# Minibinder variants against a Mucilaginibacter response regulator receiver domain-containing protein

Target, the Mucilaginibacter response regulator receiver domain-containing protein: MHETIVIQETDADVMRALTVALELENFIICPIENCKSDYIDLIDQARPHLVMLDYRLSGDNCIDMCRAIKSRFPYLPVIAMSCNSNIHEHFDKAGFDAYIRKPFDLDLLYLIVHKYINKSEKE

Starting binder: NRKYNKPEIEAMIDELMRKVAAGKDDEFNNLLPQLLQRLKRRLGGMKAADAQRELEAIADLWDEKQ

The predicted pose of the binder on its target:
């Protein structure tokens, strides 16, 4: 069985690189193509083991998405991806389980992804 | 359908690393060298077929960007 990760990333080139990087670890990647889509239905259908959201400077849209996901899927880990230098101060209050800073460190990316996928449920 | 041995794969990794290093400095190009470096570190413990598949996936990212 290969765990599924839902990813929302605004830069298409970065999304492709993330997809390959995680597929090399045998994950199935399901993209959120735009932030206005019904992402709750997408998550309900894909039944992912992890969600990764692109946390922008304002963060408002990302925080609203995280809260909506947690409200419907309280056990589903949600990780923020951010270039914001103070994300470590905000992620927990916003409802995220963890954060990954940009620019990505590949070894850290894999470590965090594997950590939270293993927490999401027993396989 | 061409199959490569590990010395050939290592040479291909090194060549692609040189091409990526000459490219633009952006988040996409931040990940590619790390993927290649990680593959190179693991090459000795991998089956050649698996290493070749991984290299081809990384090379496709580079080729699509160009």
């Amino acid at each position: 069985m290969h765990e599924t990760i839902v990813i929302q990333e605004t830069d298409a080139d970065v999304m492709r690189a993330l997809t390959v990087a995680l597929e090399l670890e045998n994950f199935i990647i399901c993209p959120i193509e735009n932030c206005k889509s019904d992402y709750i239905d997408l998550i309900d259908q894909a039944r992912p083991h992890l969600v990764m959201l692109d946390y922008r400077l304002s963060g408002d849209n990302c925080i609203d998405m995280c809260r909506a996901i947690k409200s419907r899927f309280p056990y589903l880990p949600v990780i923020a991806m951010s270039c914001n230098s103070n994300i470590h101060e905000h992620f927990d209050k916003a409802g995220f389980d963890a954060y990954i800073r940009k620019p990505f460190d590949l070894d850290l990316l894999y470590l965090i992804v594997h950590k939270y996928i293993n927490k999401s449920e027993k396989e | 359908n061409r199959k490569y041995n590990k010395p050939e794969i290592e040479a291909m990794i090194d060549e692609l690393m040189r091409k990526v290093a000459a490219g633009k400095d952006d988040e996409f190009n931040n990940l590619l060298p790390q993927l290649l470096q990680r593959l190179k570190r693991r090459l000795g413990g991998m089956k050649a077929a698996d290493a070749q598949r991984e290299l081809e996936a990384i090379a496709d990212l580079w080729d699509e960007k160009q």

All structures and effects on binding described here were predicted computationally, not measured.

## K47->L

Binder K47 lay in a loop, with no lasting contact to the target. With leucine there, the predicted interaction kept the strength of the reference, the best design so far, here the starting binder. L47 also stayed clear of the target, which probably explains the indifference, although binder N30 picked up a contact with target P103. The mutation was not kept.

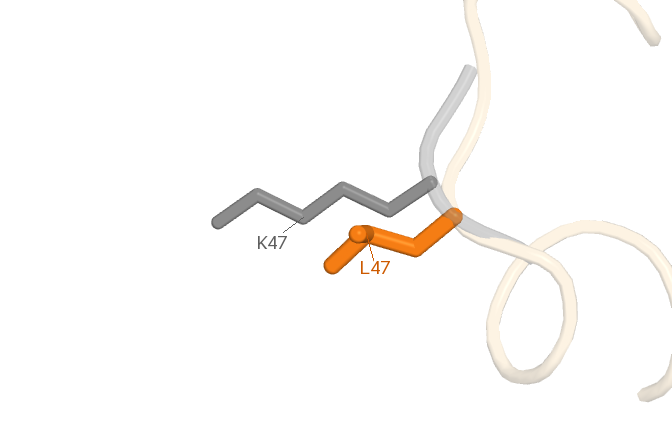
K47->L, with no target residue near enough to draw; close-ups show the old side chain in gray, the new in orange and target residues in blue. Dashes in these pictures mark polar contacts in a single prediction; the text follows the consensus of the predictions, so the two can differ.

## L31->I

L31, on binder helix 2, rested against target A17 and F104. Given isoleucine, the binder was expected to bind no differently, and the reference stood. I31 met the same residues, so this hydrophobic patch apparently accepted a differently branched side chain of equal size.

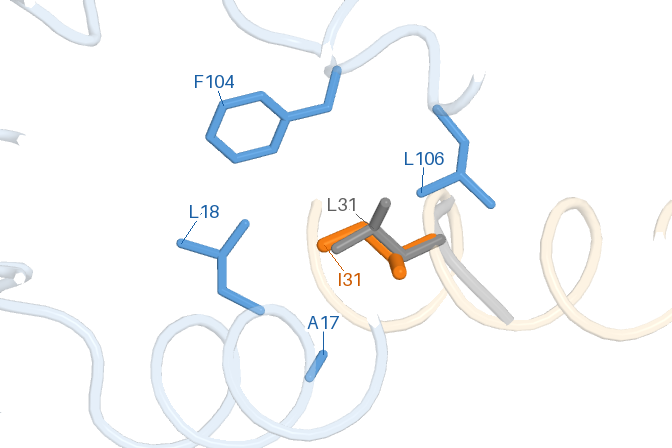
L31->I with target A17, L18, F104 and L106.

## R41->H

R41, further along helix 2, only grazed target D107. The histidine variant was predicted to bind about as strongly and was set aside. H41 made no persistent contact, suggesting that the arginine had contributed little.

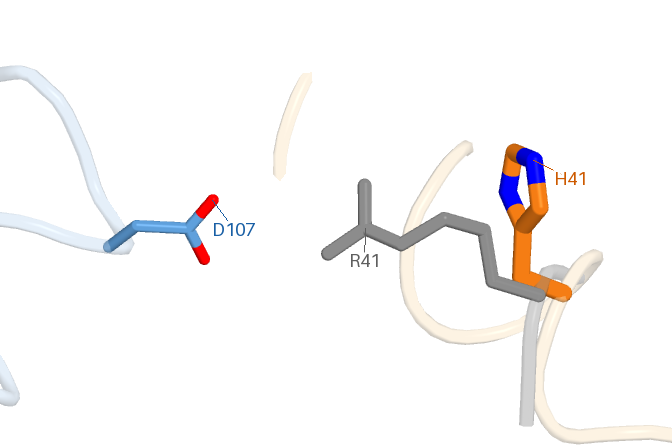
R41->H with target D107.

## E64->G

E64, on binder helix 3, formed a salt bridge with target R16. With glycine, modelled binding held steady, leaving the reference unchanged. G64 merely brushed R16, while the backbone of binder L61 gained a hydrogen bond to that arginine. Either the new bond compensated or the salt bridge was worth little.

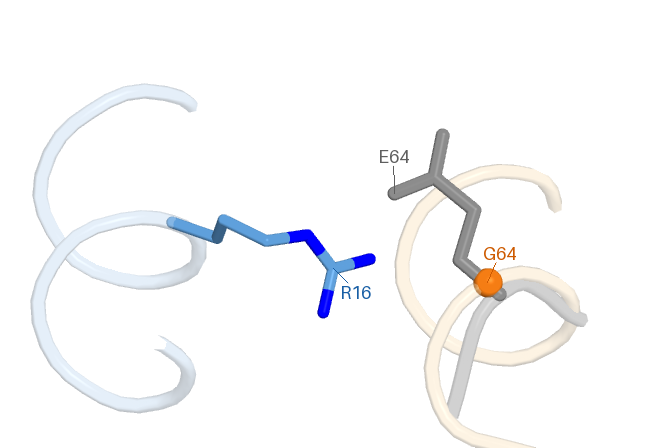
E64->G with target R16.

## Q34->W

Q34, on helix 2, hydrogen-bonded to the target backbone at F104 and L106 and lay against L106. The tryptophan variant's computed affinity came out far behind the reference, and it was dropped. W34 touched target L106, D107 and Y110, but the glutamine's hydrogen bonds were gone, as was the one from binder N30 to the F104 backbone. A broad aromatic surface was apparently no substitute for an amide paired with the main chain.

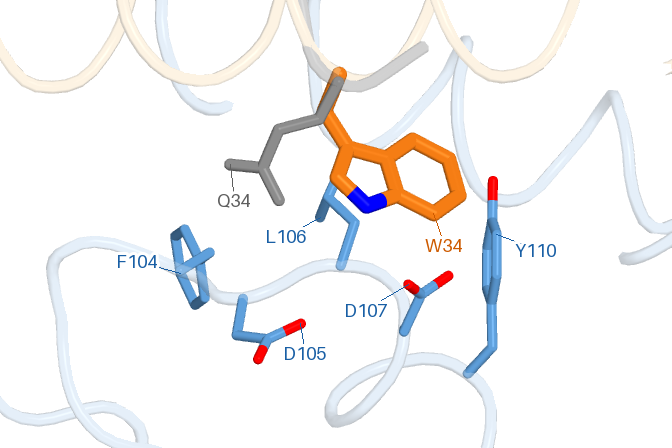
Q34->W with target F104, D105, L106, D107 and Y110.

## Q34->R

The same glutamine, with its bonds to the F104 and L106 backbone, next became arginine. This pushed predicted binding sharply downward, and Q34 stayed. R34 still touched target L106 but lost the same hydrogen bonds as tryptophan, including that of N30. Polarity alone therefore seemed insufficient: glutamine can both donate and accept hydrogen bonds, whereas the longer arginine side chain only donates.

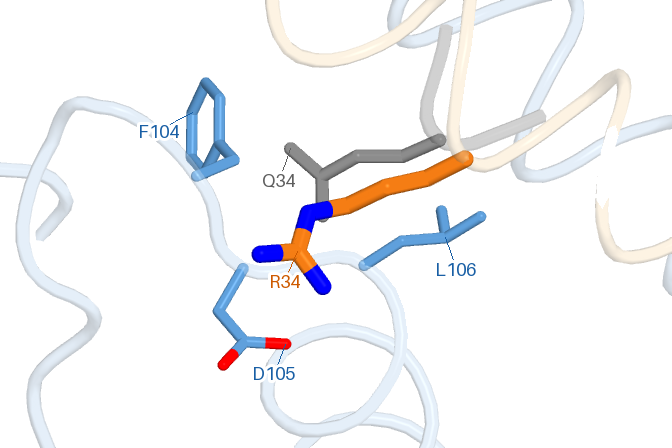
Q34->R with target F104, D105 and L106.

## K65->R

K65, near the end of helix 3, lay against target D13 and formed a salt bridge with it. With arginine, the predicted interaction gained strength, and this variant became the reference. R65 made the same kinds of contact, so the gain did not come from a new partner. Its flat guanidinium group may simply have paired better with the carboxylate than lysine's amine did.

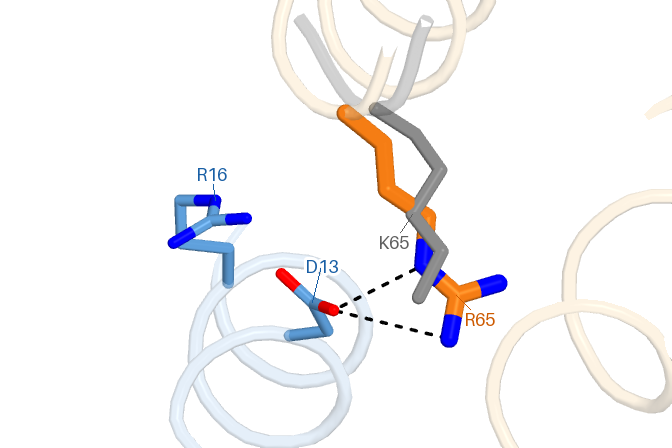
K65->R with target D13 and R16.

## E64->A

In the reference carrying R65, binder E64 only skimmed target R16. With alanine there, the binder was expected to bind equally well, and the mutation was not adopted. A64 had no regular partner on the target. Together with the glycine result, this suggested that the interface did not depend on an acid here.

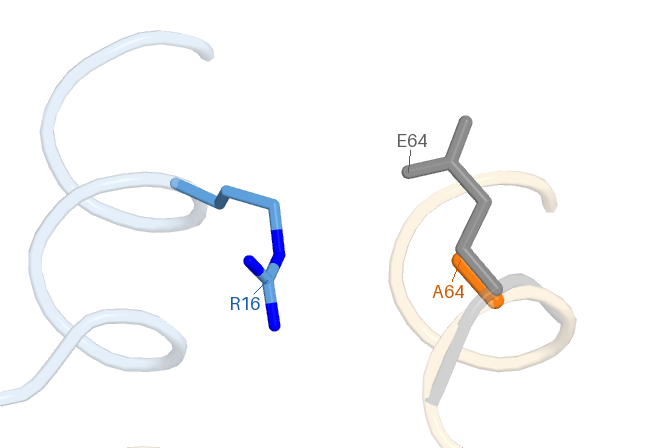
E64->A with target R16.

## P33->Y

P33 sat in helix 2 without any sustained contact with the target. The tyrosine variant was predicted to bind more strongly and became the reference, now carrying Y33 and R65. Y33 did not engage the target either, so the contacts offered no explanation. Proline lacks the amide hydrogen needed for helical hydrogen bonding, and removing it may have steadied the helix beside Q34, though tyrosine was the only replacement tried.

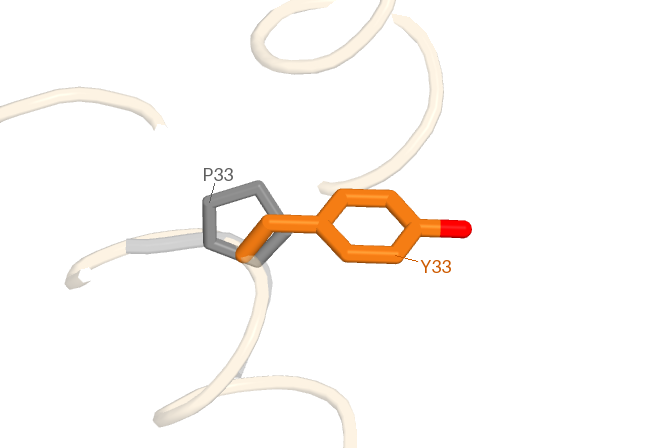
P33->Y, with no target residue near enough to draw.

## L31->F

Binder L31, still against target A17 and F104, was enlarged to phenylalanine. Modelled binding deteriorated markedly, and leucine was retained. F31 additionally reached target A21, L106 and L109, but binder E27 lost its contacts with V14 and F104, including its backbone hydrogen bond. The ring was probably too bulky for the space and disturbed the seating of helix 2, despite touching more of the target.

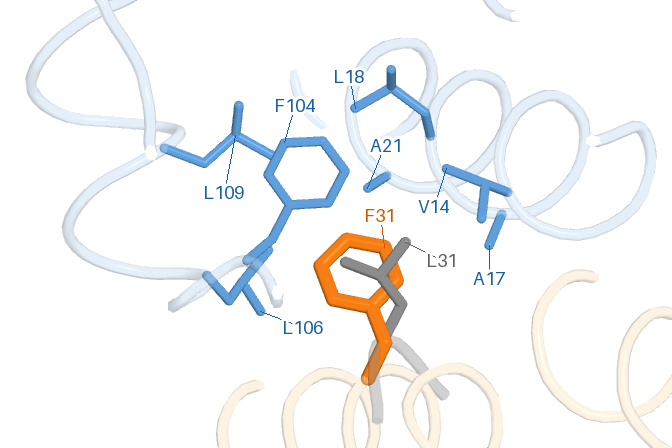
L31->F with target V14, A17, L18, A21, F104, L106 and L109.

## L31->I with Y33 and R65

Isoleucine again replaced the leucine facing target A17 and F104, this time in the updated reference. Computed affinity came out even, so L31 remained. I31 kept those contacts and added target L106, while binder R65 no longer nestled against D13 but retained its salt bridge. Position 31 seemed to tolerate a change in shape much better than an increase in size.

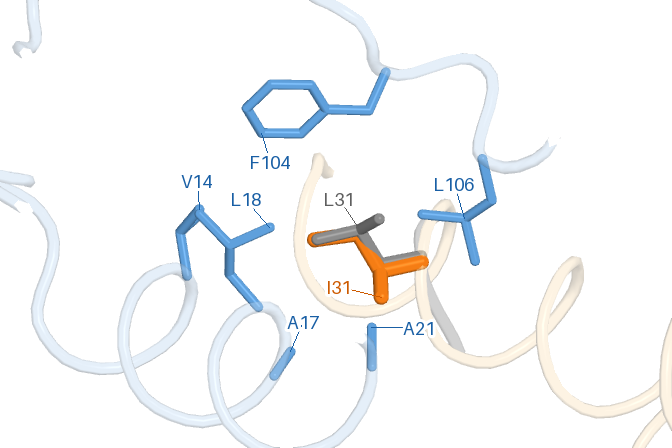
L31->I with target V14, A17, L18, A21, F104 and L106.

## L61->N

L61, on helix 3, covered target R16, A17 and V20. Asparagine drove predicted binding steeply downward and was discarded. N61 still touched R16 and V20 and even hydrogen-bonded to the R16 backbone, but it lost A17. The likely cost was placing a polar amide against a largely nonpolar surface, which the new bond did not repay.

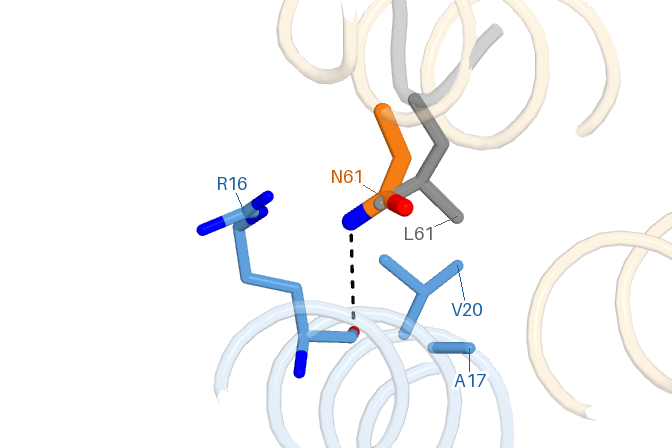
L61->N with target R16, A17 and V20.

## R38->G

R38, on helix 2, formed a salt bridge with target E25 and leaned on Y110. With glycine, the modelled interaction was about as strong as in the reference, which stayed in place. G38 made neither contact, while binder L31 gained one with target L106. The arginine's interactions thus looked dispensable, perhaps because surrounding water weakened the ion pair or the extra hydrophobic contact offset the loss.

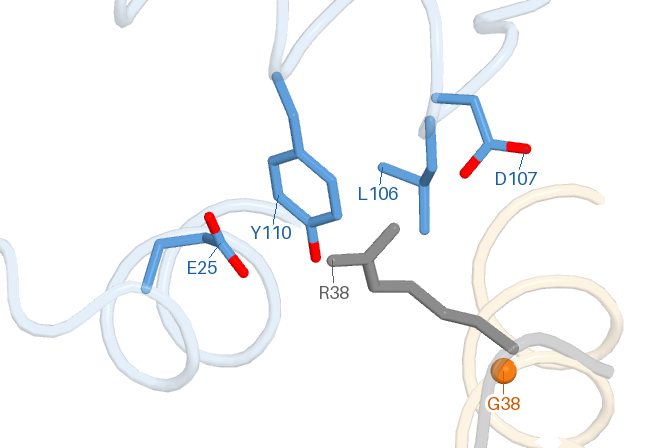
R38->G with target E25, L106, D107 and Y110.

## E27->D

E27, on helix 2, lay against target V14, P103 and F104 and hydrogen-bonded to the F104 backbone. Shortened to aspartate, it gave a binder expected to bind much as before, and E27 was kept. D27 only brushed target V14, K102 and P103, and neither it nor binder N30 bonded to F104. Those bonds therefore seemed expendable, pointing to Q34's own bonds as the important loss in the position 34 variants. It also suggested that F31 had cost more than just E27's contacts.

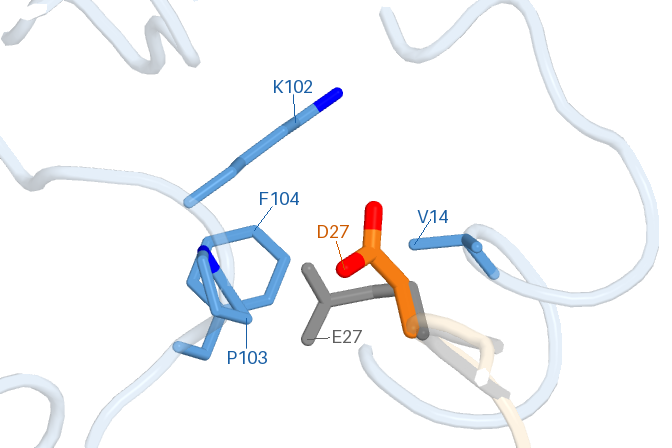
E27->D with target V14, K102, P103 and F104.

## F28->R

F28, on helix 2, sat against target D13 and A17. The arginine variant was predicted to bind just as strongly and was not carried forward. R28 touched D13 without forming a salt bridge and lost A17, while binder E64 settled against target R16. The aromatic ring appeared unnecessary, and a positive charge beside the aspartate brought no evident benefit.

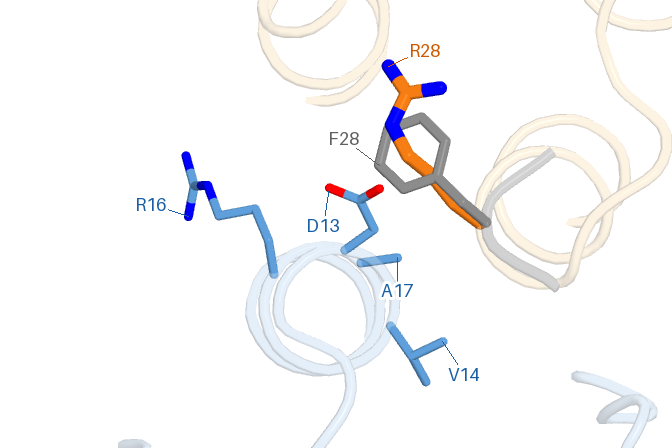
F28->R with target D13, V14, R16 and A17.

## L35->V

L35, on helix 2, contacted target A21 and L106. With valine, modelled binding fell far below the reference, so leucine stayed. V35 touched the same residues, and the contacts alone did not account for the drop. The shorter side chain may have filled the space less snugly, and its branching next to the backbone also suits a helix less well.

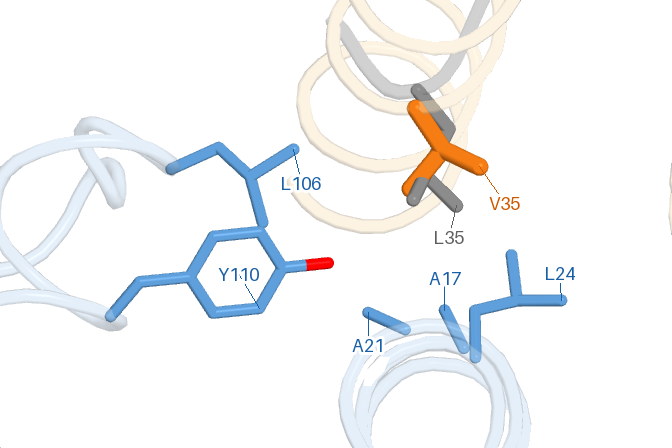
L35->V with target A17, A21, L24, L106 and Y110.

## L61->V

Binder L61, lying over target R16, A17 and V20, was shortened to valine. Computed affinity came out level, and the reference was unchanged. V61 held R16 and V20 but lost A17, while binder I58 gained a contact with target L24. Since asparagine had also lost A17, the difference between the two variants probably lay in valine's remaining hydrophobic.

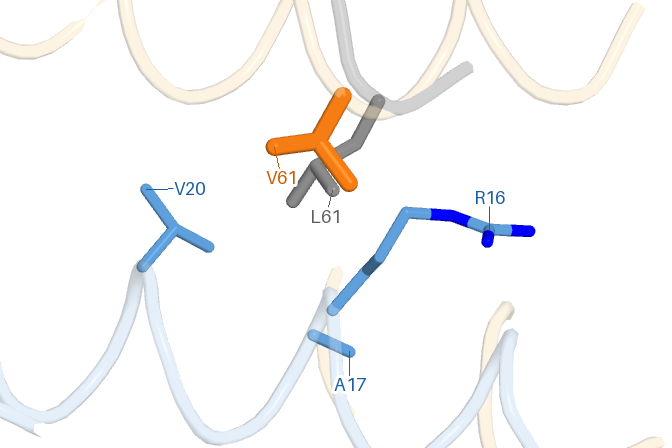
L61->V with target R16, A17 and V20.

## R41->Q

In the current reference, binder R41 formed a salt bridge with target D107. Glutamine moved predicted binding neither up nor down appreciably and was not kept. Q41 had no stable contact with the target. As with histidine earlier, removing the arginine cost little, suggesting that this ion pair was incidental.

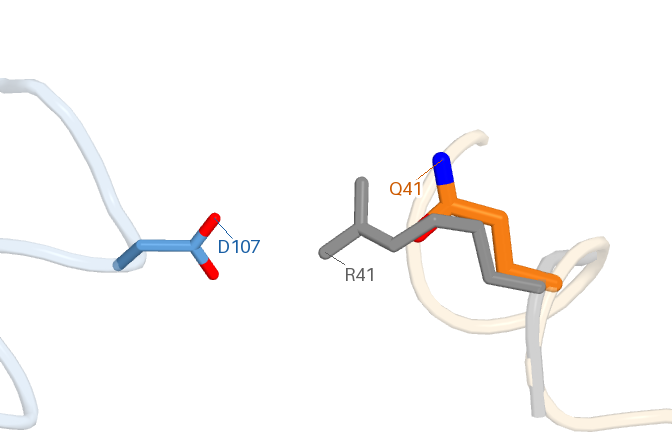
R41->Q with target D107.

## D60->N

D60, on helix 3, had no consistent contact with the target. With asparagine, the predicted interaction matched the reference, which was retained. N60 likewise stayed out of the interface, probably explaining why removing the charge made no clear difference.

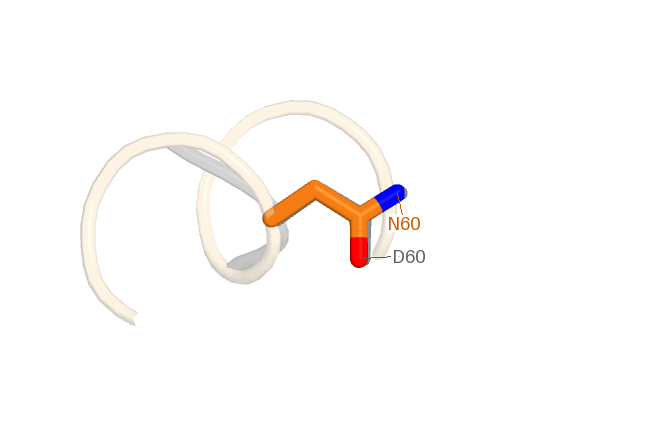
D60->N, with no target residue near enough to draw.

## The resulting binder

The best design overall combined K65->R and P33->Y. Its interface was modelled with confidence, and it was predicted to bind far better than the starting binder.

Final binder: NRKYNKPEIEAMIDELMRKVAAGKDDEFNNLLYQLLQRLKRRLGGMKAADAQRELEAIADLWDERQ

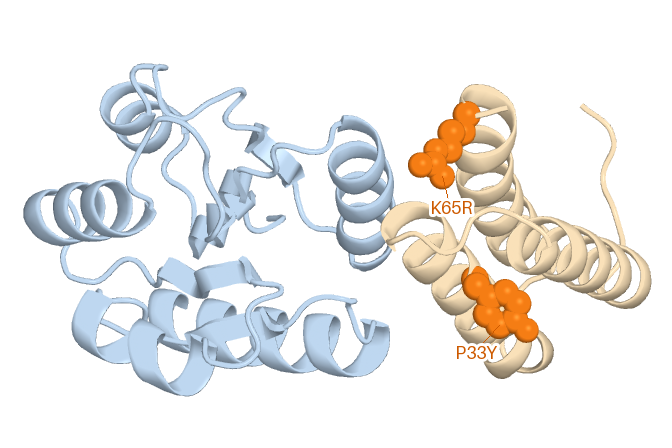
The final complex, with the target in pale blue, the binder in pale orange and the side chains changed by P33->Y and K65->R as orange spheres.

## What the predictions favored for this target

Binder positions 31, 34, 35 and 61 appeared to carry the interface. The predictions favored glutamine at 34, bonded to the target backbone at F104 and L106, and aliphatic side chains around it: leucine or isoleucine at 31 against A17 and F104, and leucine at 35 against A21 and L106. On helix 3, they favored a hydrophobic residue at 61, leucine or valine, over target R16 and V20, and arginine rather than lysine at 65 opposite D13. Tyrosine was preferred to proline at 33, possibly for the sake of the helix.

Binder positions 27, 28, 38, 41, 47, 60 and 64 each tolerated the substitutions tried, even where a salt bridge disappeared. The changes to avoid, according to the predictions, were tryptophan or arginine at 34, a bulky ring at 31, the shorter valine at 35 and a polar amide at 61.